# Two helices over the strands: reading a minibinder's interface with a thioesterase domain

## The starting design and how it sits

The target is a thioesterase domain-containing protein from Bacteroidota, a member of a broad group of enzymes that cleave thioester bonds. The binder is a 92-residue minibinder. Everything said here about structure or binding comes from computation; nothing has been measured at the bench.

Target sequence: MDRLEQLKQFIGKEFDQSPSPFMKWLNPIVVSVEEGQLEFQYTVRAEWLNPVGNLHGGVTAAIVDDIIGATMFSLNENSFITTINNVIDYFSTAKENDNIVAETKIIKRGKQFVNAQCEIWNADKTRLIARGTSNLFKINN

Starting binder sequence: MSEEEQERRQREAERMMEVLEESLPNVLDDLFDDDDDGGMSAEEALRMAPQVLPAMLRLASQFGLDIPEARERLERIFRNFLEDHADELAHH

Here is the predicted structure of the unmutated complex.
């Protein structure tokens, strides 16, 4: 089955068919799907907060890593994907019950190397929360 | 584990080692390819290149490769790449 078609079935819905227990725990709503370009929405939960009541930077980083993985899945390649690193810049915060939006794009797509970006925004996309850069390689199986 | 299962796992490991050896120069070539608008700068690529090897060794471990041997073989390839491309890398 085409991976992009699988993702598109969930537009407007929770992505509860993910094989990833971690993605199910994050519980994203799929907002838009294009090859190499995804948009997911999340609701900030109480357990995602740091001691002062703001979205924990570790959860922000985990969201970036997770949606980049889904973005790589959307490329519909028979490859093993390995993350080399993620670099996360933090610009603002979010609070319990905020909806936040993560959107991804591929910056560079080589034969076996990918550089991808993820931006996390508030719900109406007027305030940038974080920007992640992910570097990955692909190994053909 | 049966002898048949051992042989199968060993063949899979050997195939994966060959795939990694072929892949490392390709990943490095892609990393330093500057044809893309808005892509990674040469400075960013230089910072990233040393991280490729540890990431490949993490994958090698998943496939049961002998890590000291895999490291030695992949490090040789990495050094050869740097030597072959020294002038290009120095001008960035």
């Amino acid at each position: 089955m085409d991976r992009l078609e699988q993702l598109k079935q969930f537009i407007g819905k929770e992505f509860d068919q993910s094989p990833s227990p971690f993605m199910k725990w994050l519980n994203p709503i799929v907002v838009s799907v294009e090859e190499g370009q995804l948009e997911f929405q999340y609701t900030v939960r109480a357990e995602w907060l740091n001691p002062v009541g703001n979205l924990h930077g570790g959860v922000t980083a985990a969201i970036v890593d997770d949606i980049i993985g889904a973005t790589m899945f959307s490329l519909n390649e028979n490859s093993f994907i390995t993350t080399i690193n993620n670099v996360i810049d933090y610009f603002s915060t979010a609070k319990e019950n905020d909806n936040i939006v993560a959107e991804t794009k591929i910056i560079k797509r080589g034969k076996q190397f990918v550089n991808a970006q993820c931006e996390i925004w508030n719900a109406d996309k007027t305030r940038l929360i974080a920007r992640g850069t992910s570097n990955l390689f692909k190994i053909n199986n | 584990m049966s002898e048949e299962e051992q042989e199968r796992r060993q063949r899979e490991a050997e195939r994966m080692m060959e795939v990694l050896e072929e892949s490392l120069p390709n990943v490095l070539d892609d990393l330093f390819d500057d044809d893309d608008d808005g892509g990674m700068s040469a400075e960013e690529a230089l910072r990233m290149a040393p991280q490729v090897l540890p990431a490949m060794l993490r994958l090698a471990s998943q496939f049961g490769l002998d890590i000291p041997e895999a490291r030695e073989r992949l490090e040789r390839i990495f050094r050869n790449f740097l030597e072959d491309h020294a002038d290009e890398l120095a001008h960035h």

The binder lays two helices and the loop between them across a set of target strands and a neighboring loop. On helix 1, Val19 and Leu20 rest against target Ile139, Ser23 and Asn26 hydrogen-bond to target Gln112, and Val27 and Leu31 lie near target Phe113. Asp30 is the busiest polar residue: its side chain hydrogen-bonds to the backbone of target Lys111, Gln112 and Phe113, while its own backbone bonds to target Lys108. Asp33, in the loop, also uses its backbone to reach Lys108.

On helix 2, Met48 contacts target Ile84, Asn85 and Asn135, and Gln51 hydrogen-bonds to Asn85. Ala55, Met56 and Leu59 cover target Phe137, Arg58 bonds through its side chain to the backbone of target Thr83, and Phe63 reaches target Phe80. This design is the first current lead, and each round edits whichever design holds that place.

## Facing residues on helix 1 and helix 2

Round 1 tries Ser23His/Met56Tyr, and this variant is predicted to bind the target far less tightly than the current lead, which stays in place. Ser23 had bonded to target Gln112 and Met56 had covered target Phe137. Neither replacement settles into a position that can be read with confidence, so the contacts don't explain the size of the drop. Both new side chains are bulkier and aromatic, which may be hard to fit here, but the two edits are not separated.

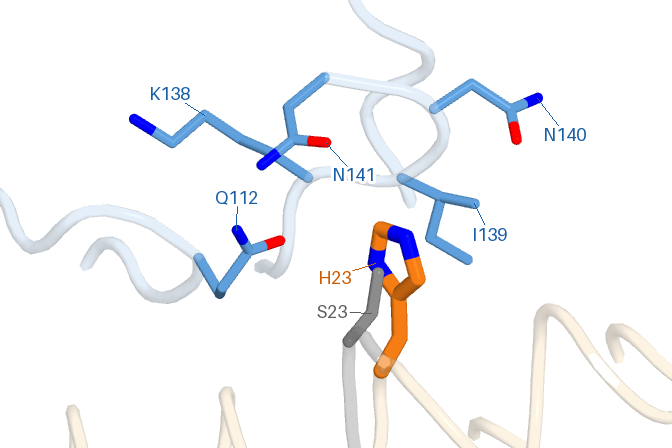
Close-up of Ser23His, with the old side chain in gray, the new one in orange, and target residues Gln112, Lys138, Ile139, Asn140 and Asn141 in blue. Each close-up shows one of several predicted models, with close polar atoms joined by dashes; the text follows the consensus of the predictions, so the two can differ.

Round 2 makes the single edit Met48Leu. It is expected to surpass the current lead in binding the target, and it becomes the new lead. Met48 had touched target Ile84, Asn85 and Asn135; Leu48 keeps Ile84 and Asn135 but exchanges polar Asn85 for Phe113. A plausible reading is that a greasy side chain gains from a more hydrophobic set of neighbors.

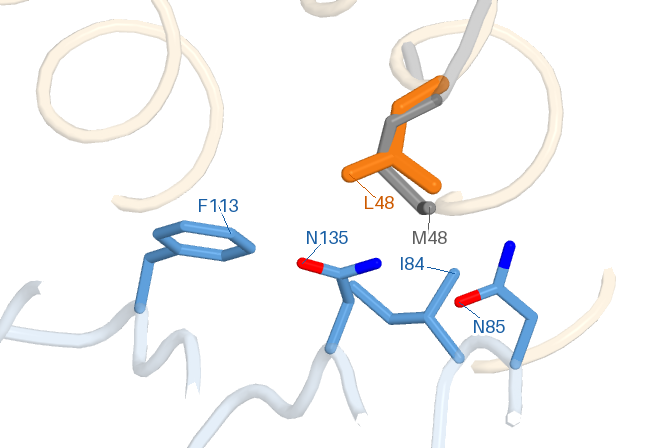
Close-up of Met48Leu, with target residues Ile84, Asn85, Phe113 and Asn135.

Round 3 returns to the same position with Leu48Tyr. Relative to the current lead, it weakens the predicted association with the target, so Leu48 stays. Tyr48 keeps only Asn135 and gives up Ile84 and Phe113. Nearby, binder Met40 now meets target Lys108 and Gln51 rests on Asn85, but these gains don't appear to compensate. Tyrosine is larger and carries a polar hydroxyl, which probably suits this hydrophobic spot less well.

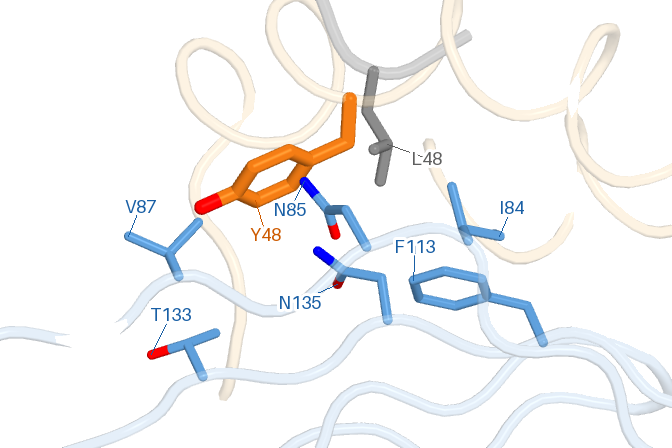
Close-up of Leu48Tyr, with target residues Ile84, Asn85, Val87, Phe113, Thr133 and Asn135.

Round 4 combines Val19Leu/Leu20Glu/Asn26Tyr. In this binder, the trio greatly reduces predicted binding, and the lead is unchanged. Val19 had only grazed target Ile139 and Asn140, Leu20 had sat against Ile139, and Asn26 had bonded to Gln112. None of the three new side chains is placed reliably. Putting a charged glutamate where leucine met isoleucine is a likely problem, though the round can't single it out.

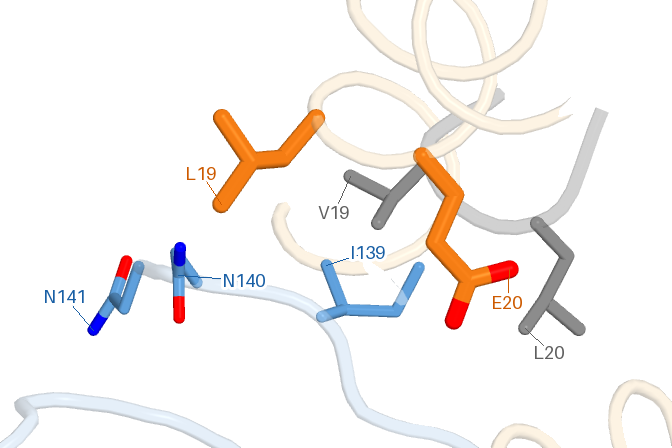
Close-up of Leu20Glu and Val19Leu, with target residues Ile139, Asn140 and Asn141.

## The loop and the polar contacts beside it

Round 5 changes one loop residue, Asp33Ser. The edit seems to do almost nothing to predicted binding, and the current lead is kept. Asp33 had reached target Lys108 through a backbone hydrogen bond, and Ser33 makes the same bond. Because that contact belongs to the backbone, the side chain can plausibly change at little cost.

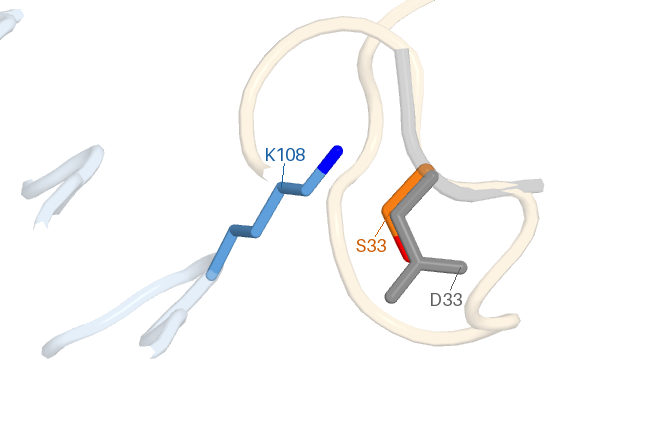
Close-up of Asp33Ser, with target residue Lys108.

Round 6 introduces Asp30Thr/Met40Gly/Leu59Phe. Swapped into the current lead, the set is predicted to impair binding badly, and it is not carried forward. Thr30 keeps the backbone bond to target Lys108 but loses all the side-chain bonds to the backbone of Lys111, Gln112 and Phe113. Gly40 no longer holds the contact Met40 had with Phe113. Phe59 actually touches more of the target than Leu59 did, adding Phe80 and Thr82, and Arg58 gains a bond to the backbone of Ile84. The losses around Asp30 and Met40 may outweigh these gains, but the three edits arrive together.

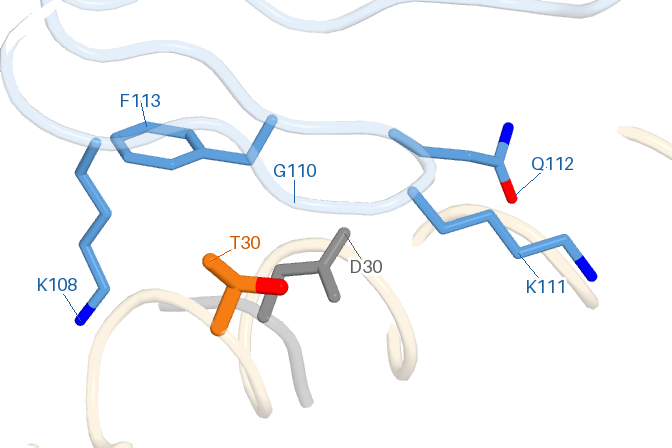
Close-up of Asp30Thr, with target residues Lys108, Gly110, Lys111, Gln112 and Phe113.

Round 7 pairs Asn26Leu/Met56Gln, and the variant is predicted to bind far less tightly than the current lead, which remains. Leu26 still lies against target Gln112 but can't hydrogen-bond to it as Asn26 did. Gln56 still touches Phe137, now with a polar side chain against an aromatic ring. Each edit looks like a polarity mismatch, and either or both could be responsible.

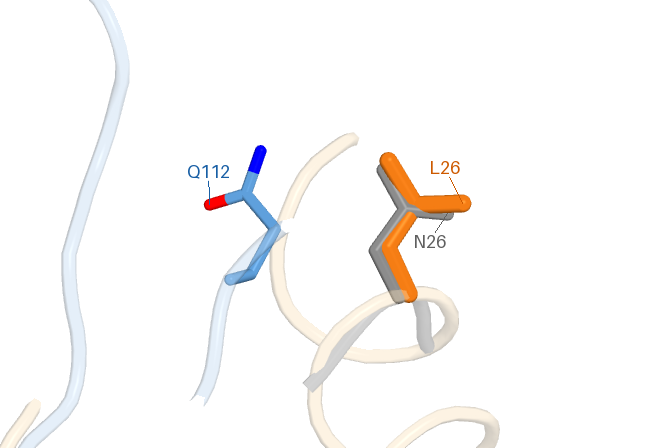
Close-up of Asn26Leu, with target residue Gln112.

Round 8 tests Asp30Asn/Gln51Met. It is expected to fall far short of the current lead in binding the target, so neither edit is kept. Asn30 preserves every hydrogen bond Asp30 made and loses only its contact with target Lys111. Met51 touches Asn85 but no longer bonds to it. One possible factor is the loss of Asp30's negative charge beside a lysine; the modest change in contacts doesn't account for so large a fall.

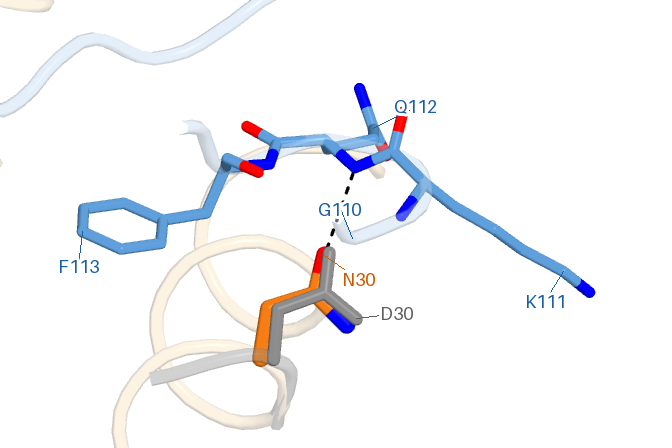
Close-up of Asp30Asn, with target residues Gly110, Lys111, Gln112 and Phe113.

## The middle of helix 2

Round 9 is the single edit Val52Lys. Relative to the current lead, it greatly weakens the predicted association with the target, and Val52 is retained. Val52 makes only slight contact with target Ile84 and Phe137, and Lys52 has no dependable placement. Even so, a positive charge facing two hydrophobic residues is a reasonable suspect.

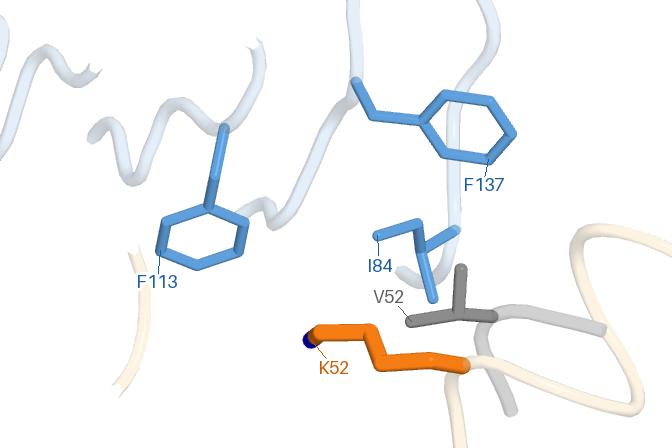
Close-up of Val52Lys, with target residues Ile84, Phe113 and Phe137.

Round 10 makes Leu48Met/Met56Leu. In this binder, the pair sharply reduces predicted binding, and the lead holds. Met48 goes back to touching target Asn85 in place of Phe113, undoing the exchange from round 2. Leu56 still covers Phe137, while unedited Leu20 loses Ile139. The less hydrophobic surroundings of Met48 may contribute, but the share due to Met56Leu is unknown.

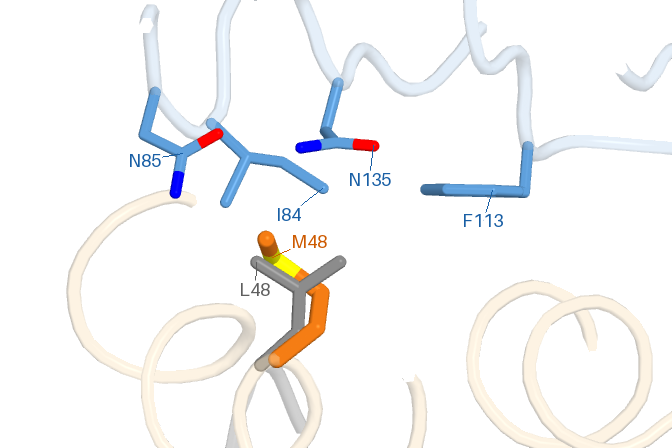
Close-up of Leu48Met, with target residues Ile84, Asn85, Phe113 and Asn135.

Round 11 brings Asn26Asp/Asp35Glu/Leu48Met. The combination seems to hurt predicted binding severely, and it is set aside. Asp26 keeps only a faint touch on target Gln112, with no hydrogen bond. Residue 35 has no lasting contact before or after, and Met48 again trades Phe113 for Asn85. Losing the Asn26 bond is a plausible part of the cost, alongside the change at 48.

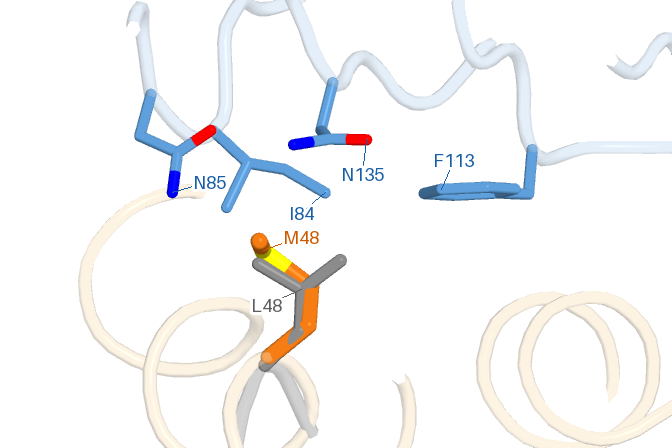
Close-up of Leu48Met as it appears in this combination, with target residues Ile84, Asn85, Phe113 and Asn135.

## From the start of helix 1 to the far side of helix 2

Round 12 joins Val19Leu/Gln51Leu. Swapped into the current lead, the pair is predicted to boost binding, and it becomes the new lead. Leu19 settles against target Ile139, which Val19 had only grazed. Leu51 gives up the hydrogen bond to Asn85 and brushes Ile84 and Asn85 instead. Leu59 gains Phe80, while Leu48 loses Phe113. The larger hydrophobic side chain at 19 probably helps, though the pair is never split.

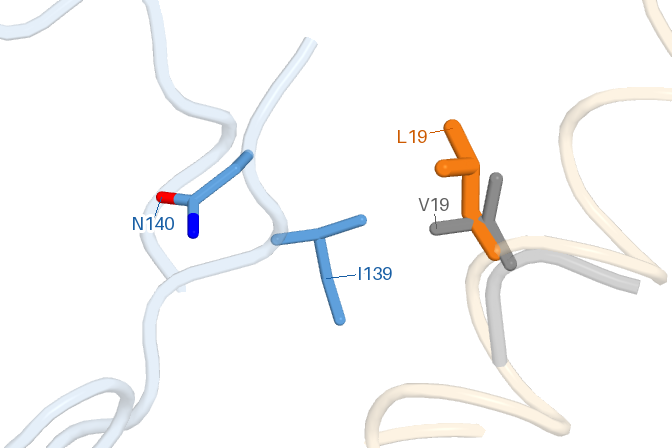
Close-up of Val19Leu, with target residues Ile139 and Asn140.

Round 13 applies Arg15Lys/Leu31Lys/Arg58Asn, and the variant is predicted to bind far less tightly than the current lead, which is kept. Lys15 loses a faint touch on target Asn141. Lys31 still lies along Phe113, but now brings a charge to that aromatic ring. Asn58 drops the bond Arg58 made to the backbone of Thr83, and Leu59 loses Phe80. The shorter reach of asparagine may explain the missing bond; which edit costs most is unclear.

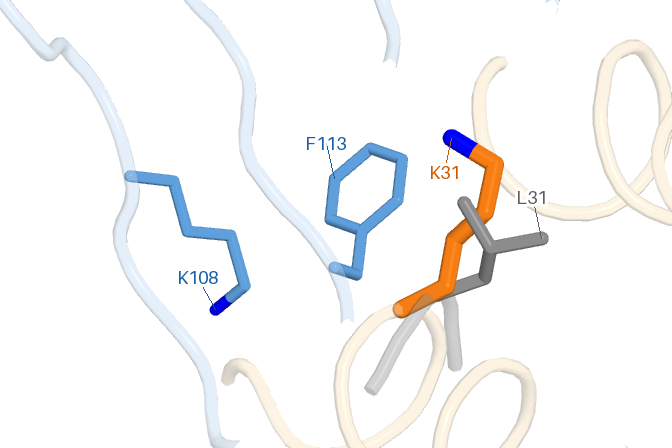
Close-up of Leu31Lys, with target residues Lys108 and Phe113.

Round 14 is the lone edit Val52Asp. It is expected to fall far short of the current lead in binding the target, and Val52 stays. As with lysine, the new side chain has no trustworthy placement. The opposite charge fares no better in the predictions, which suggests that charge of either sign is poorly suited to a position beside Ile84 and Phe137.

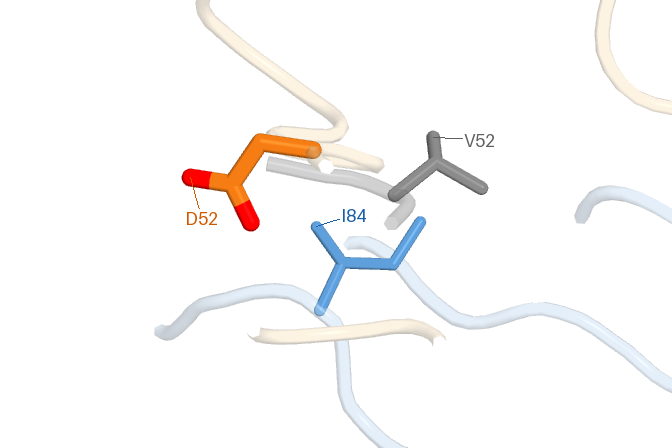
Val52Asp laid onto the earlier design's pose, with target residue Ile84.

Round 15 combines Asp30Glu/Leu48Glu/Ala55Leu. Relative to the current lead, it greatly weakens the predicted association with the target, and nothing is carried forward. Glu30 reproduces all of Asp30's contacts. Glu48 swaps its contact with target Asn135 for a hydrogen bond to Asn85, and Leu55 adds Thr82 to Ile84 and Phe137. Elsewhere, Leu51 gains Ile84 and Val52 gains Phe137, but Arg58 loses its bond to Thr83 and Leu59 loses both Phe80 and Ile139. The bulkier residue at 55 may disturb its neighbors, though the round doesn't isolate it.

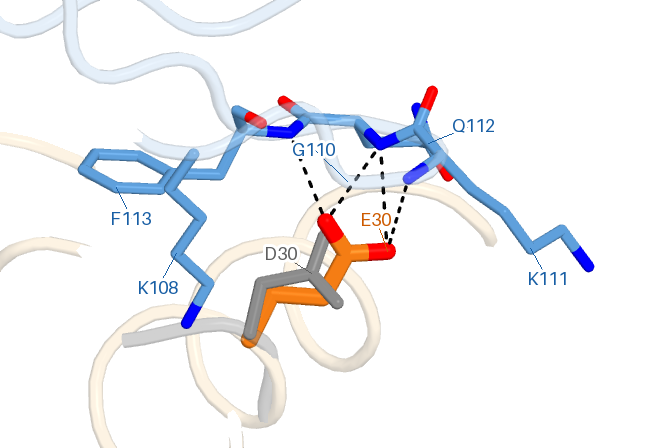
Close-up of Asp30Glu, with target residues Lys108, Gly110, Lys111, Gln112 and Phe113.

## Around Phe113 and along helix 1

Round 16 makes Val27Ile/Leu31Ile/Asp36Glu. In this binder, the trio boosts predicted binding and becomes the new lead. Ile27 keeps target Gln112 and Phe137, Ile31 keeps Phe113, and Glu36 comes just within reach of Lys108. The clearer gains lie at unedited residues: Leu48 contacts Ile84 and Phe113 again, and Val52 meets Phe137. This fuller hydrophobic contact may underlie the improvement, but no single edit can claim it.

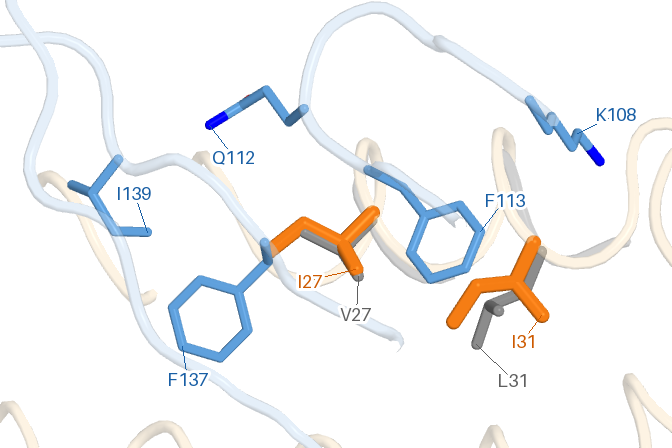
Close-up of Val27Ile and Leu31Ile, with target residues Lys108, Gln112, Phe113, Phe137 and Ile139.

Round 17 places three serines, Leu19Ser/Asp30Ser/Arg58Ser. The set seems to hurt predicted binding, and the lead is unchanged. Ser19 only skims target Ile139 and Asn140. Ser30 keeps its backbone bond to Lys108 but loses its side-chain bonds, and Ser58 loses Thr83. Met16 picks up Ile139, while Asn26 and Ala55 each lose a contact. Small serines probably can't replace what the longer side chains did, but the individual costs stay hidden.

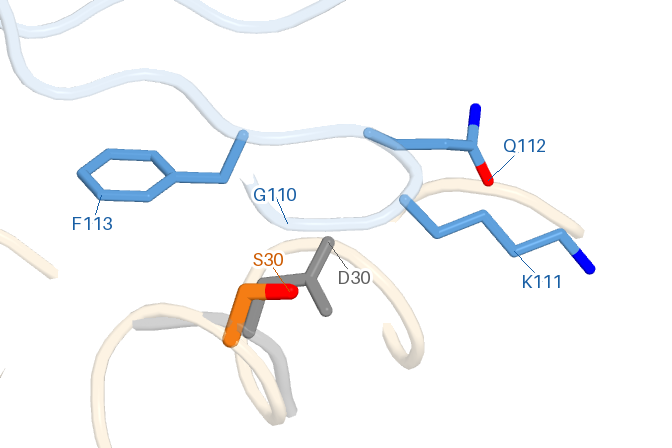
Close-up of Asp30Ser, with target residues Gly110, Lys111, Gln112 and Phe113.

Round 18 pairs Ile27Ala/Leu48Met. Swapped into the current lead, it is predicted to impair binding badly, and both original residues stay. Ala27 and Met48 touch the same target residues as before. The shifts are along helix 1: Leu20 moves from Ile139 to Phe137, Asn26 loses its bond to Gln112, and Asp30 loses contact with Lys111. Alanine's smaller side chain may leave helix 1 less well supported, though Met48 could share the blame.

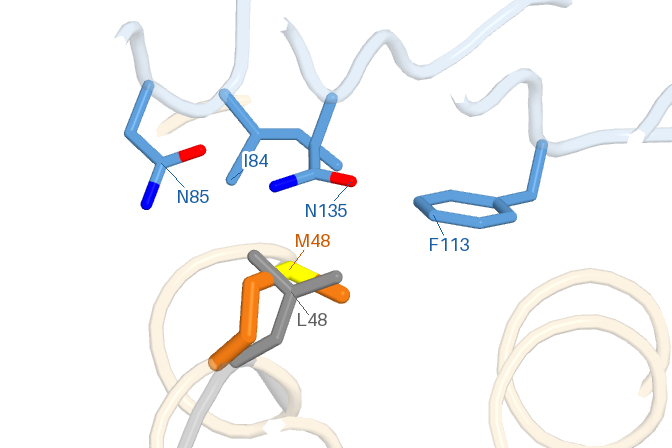
Close-up of Leu48Met in the pairing with Ile27Ala, with target residues Ile84, Asn85, Phe113 and Asn135.

Round 19 tries Leu19Ile/Ile31Trp/Gly39Val, and the variant is predicted to bind less tightly than the current lead. Ile19 only grazes target Ile139, and Trp31 still meets Phe113. Val39, like Gly39, has no lasting contact. Asp37 gains Lys108 and a bond to the backbone of Arg109, and Ile27 gains Phe113, yet Met16 loses Phe80, Leu48 loses Ile84 and Val52 loses Phe137. Tryptophan's bulk might push these neighbors away, but that remains a guess.

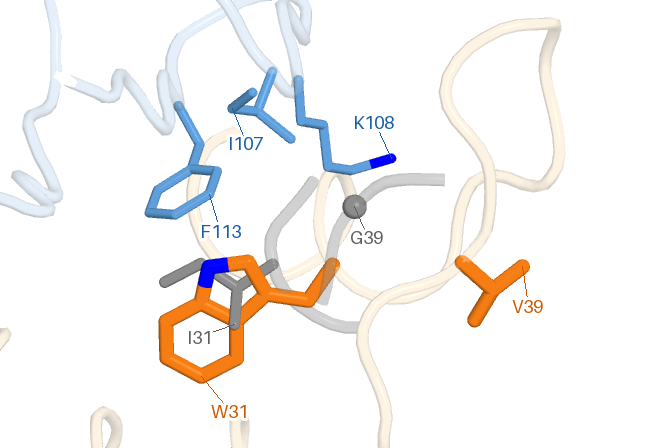
Close-up of Ile31Trp and Gly39Val, with target residues Ile107, Lys108 and Phe113.

## The finished interface

The overall best is the lead from round 16, predicted to bind far more tightly than the starting design. It carries Val19Leu, Val27Ile, Leu31Ile, Asp36Glu, Met48Leu and Gln51Leu.

Final binder sequence: MSEEEQERRQREAERMMELLEESLPNILDDIFDDDEDGGMSAEEALRLAPLVLPAMLRLASQFGLDIPEARERLERIFRNFLEDHADELAHH

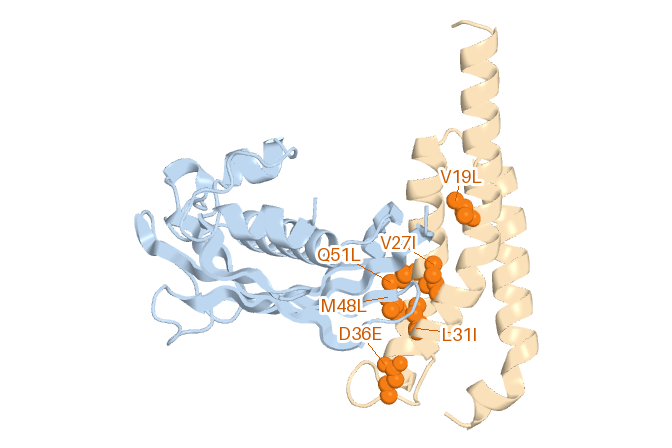
The whole final complex, with the target in pale blue, the binder in pale orange, and the side chains that differ from the start shown as orange spheres.

## What this target wants from a binder

The predictions favor a hydrophobic core flanked by a few well-placed polar contacts. The firmest lessons come from single edits. Position 48 favors leucine over methionine or tyrosine, facing target Ile84, Phe113 and Asn135. Position 52 favors valine and does not tolerate lysine or aspartate near Ile84 and Phe137. Position 33 is permissive, at least to serine, since its contact with Lys108 comes from the backbone.

Other lessons rest on combined edits and deserve more caution. Leucine at 19, against Ile139, and isoleucine at 27 and 31, near Phe137 and Phe113, all belong to predicted improvements. Methionine at 56 is best left alone, as every set that replaces it does much worse.

Among the polar positions, Asn26 is worth keeping for its bond to Gln112, Asp30 for its bonds to the backbone of the 111 to 113 stretch, and Arg58 for its bond to the backbone of Thr83. Every set that changes one of them is predicted to bind less well, although none was changed alone. Gln51 is different: its bond to Asn85 appears dispensable, since leucine there is part of an improved design.

What to avoid, then, is charge facing the hydrophobic strand residues, bulk added without regard to its neighbors, and the loss of side chains that bond to the target's backbone. Contact counts alone are a poor guide, because several variants keep most of their contacts and are still predicted to bind much less well.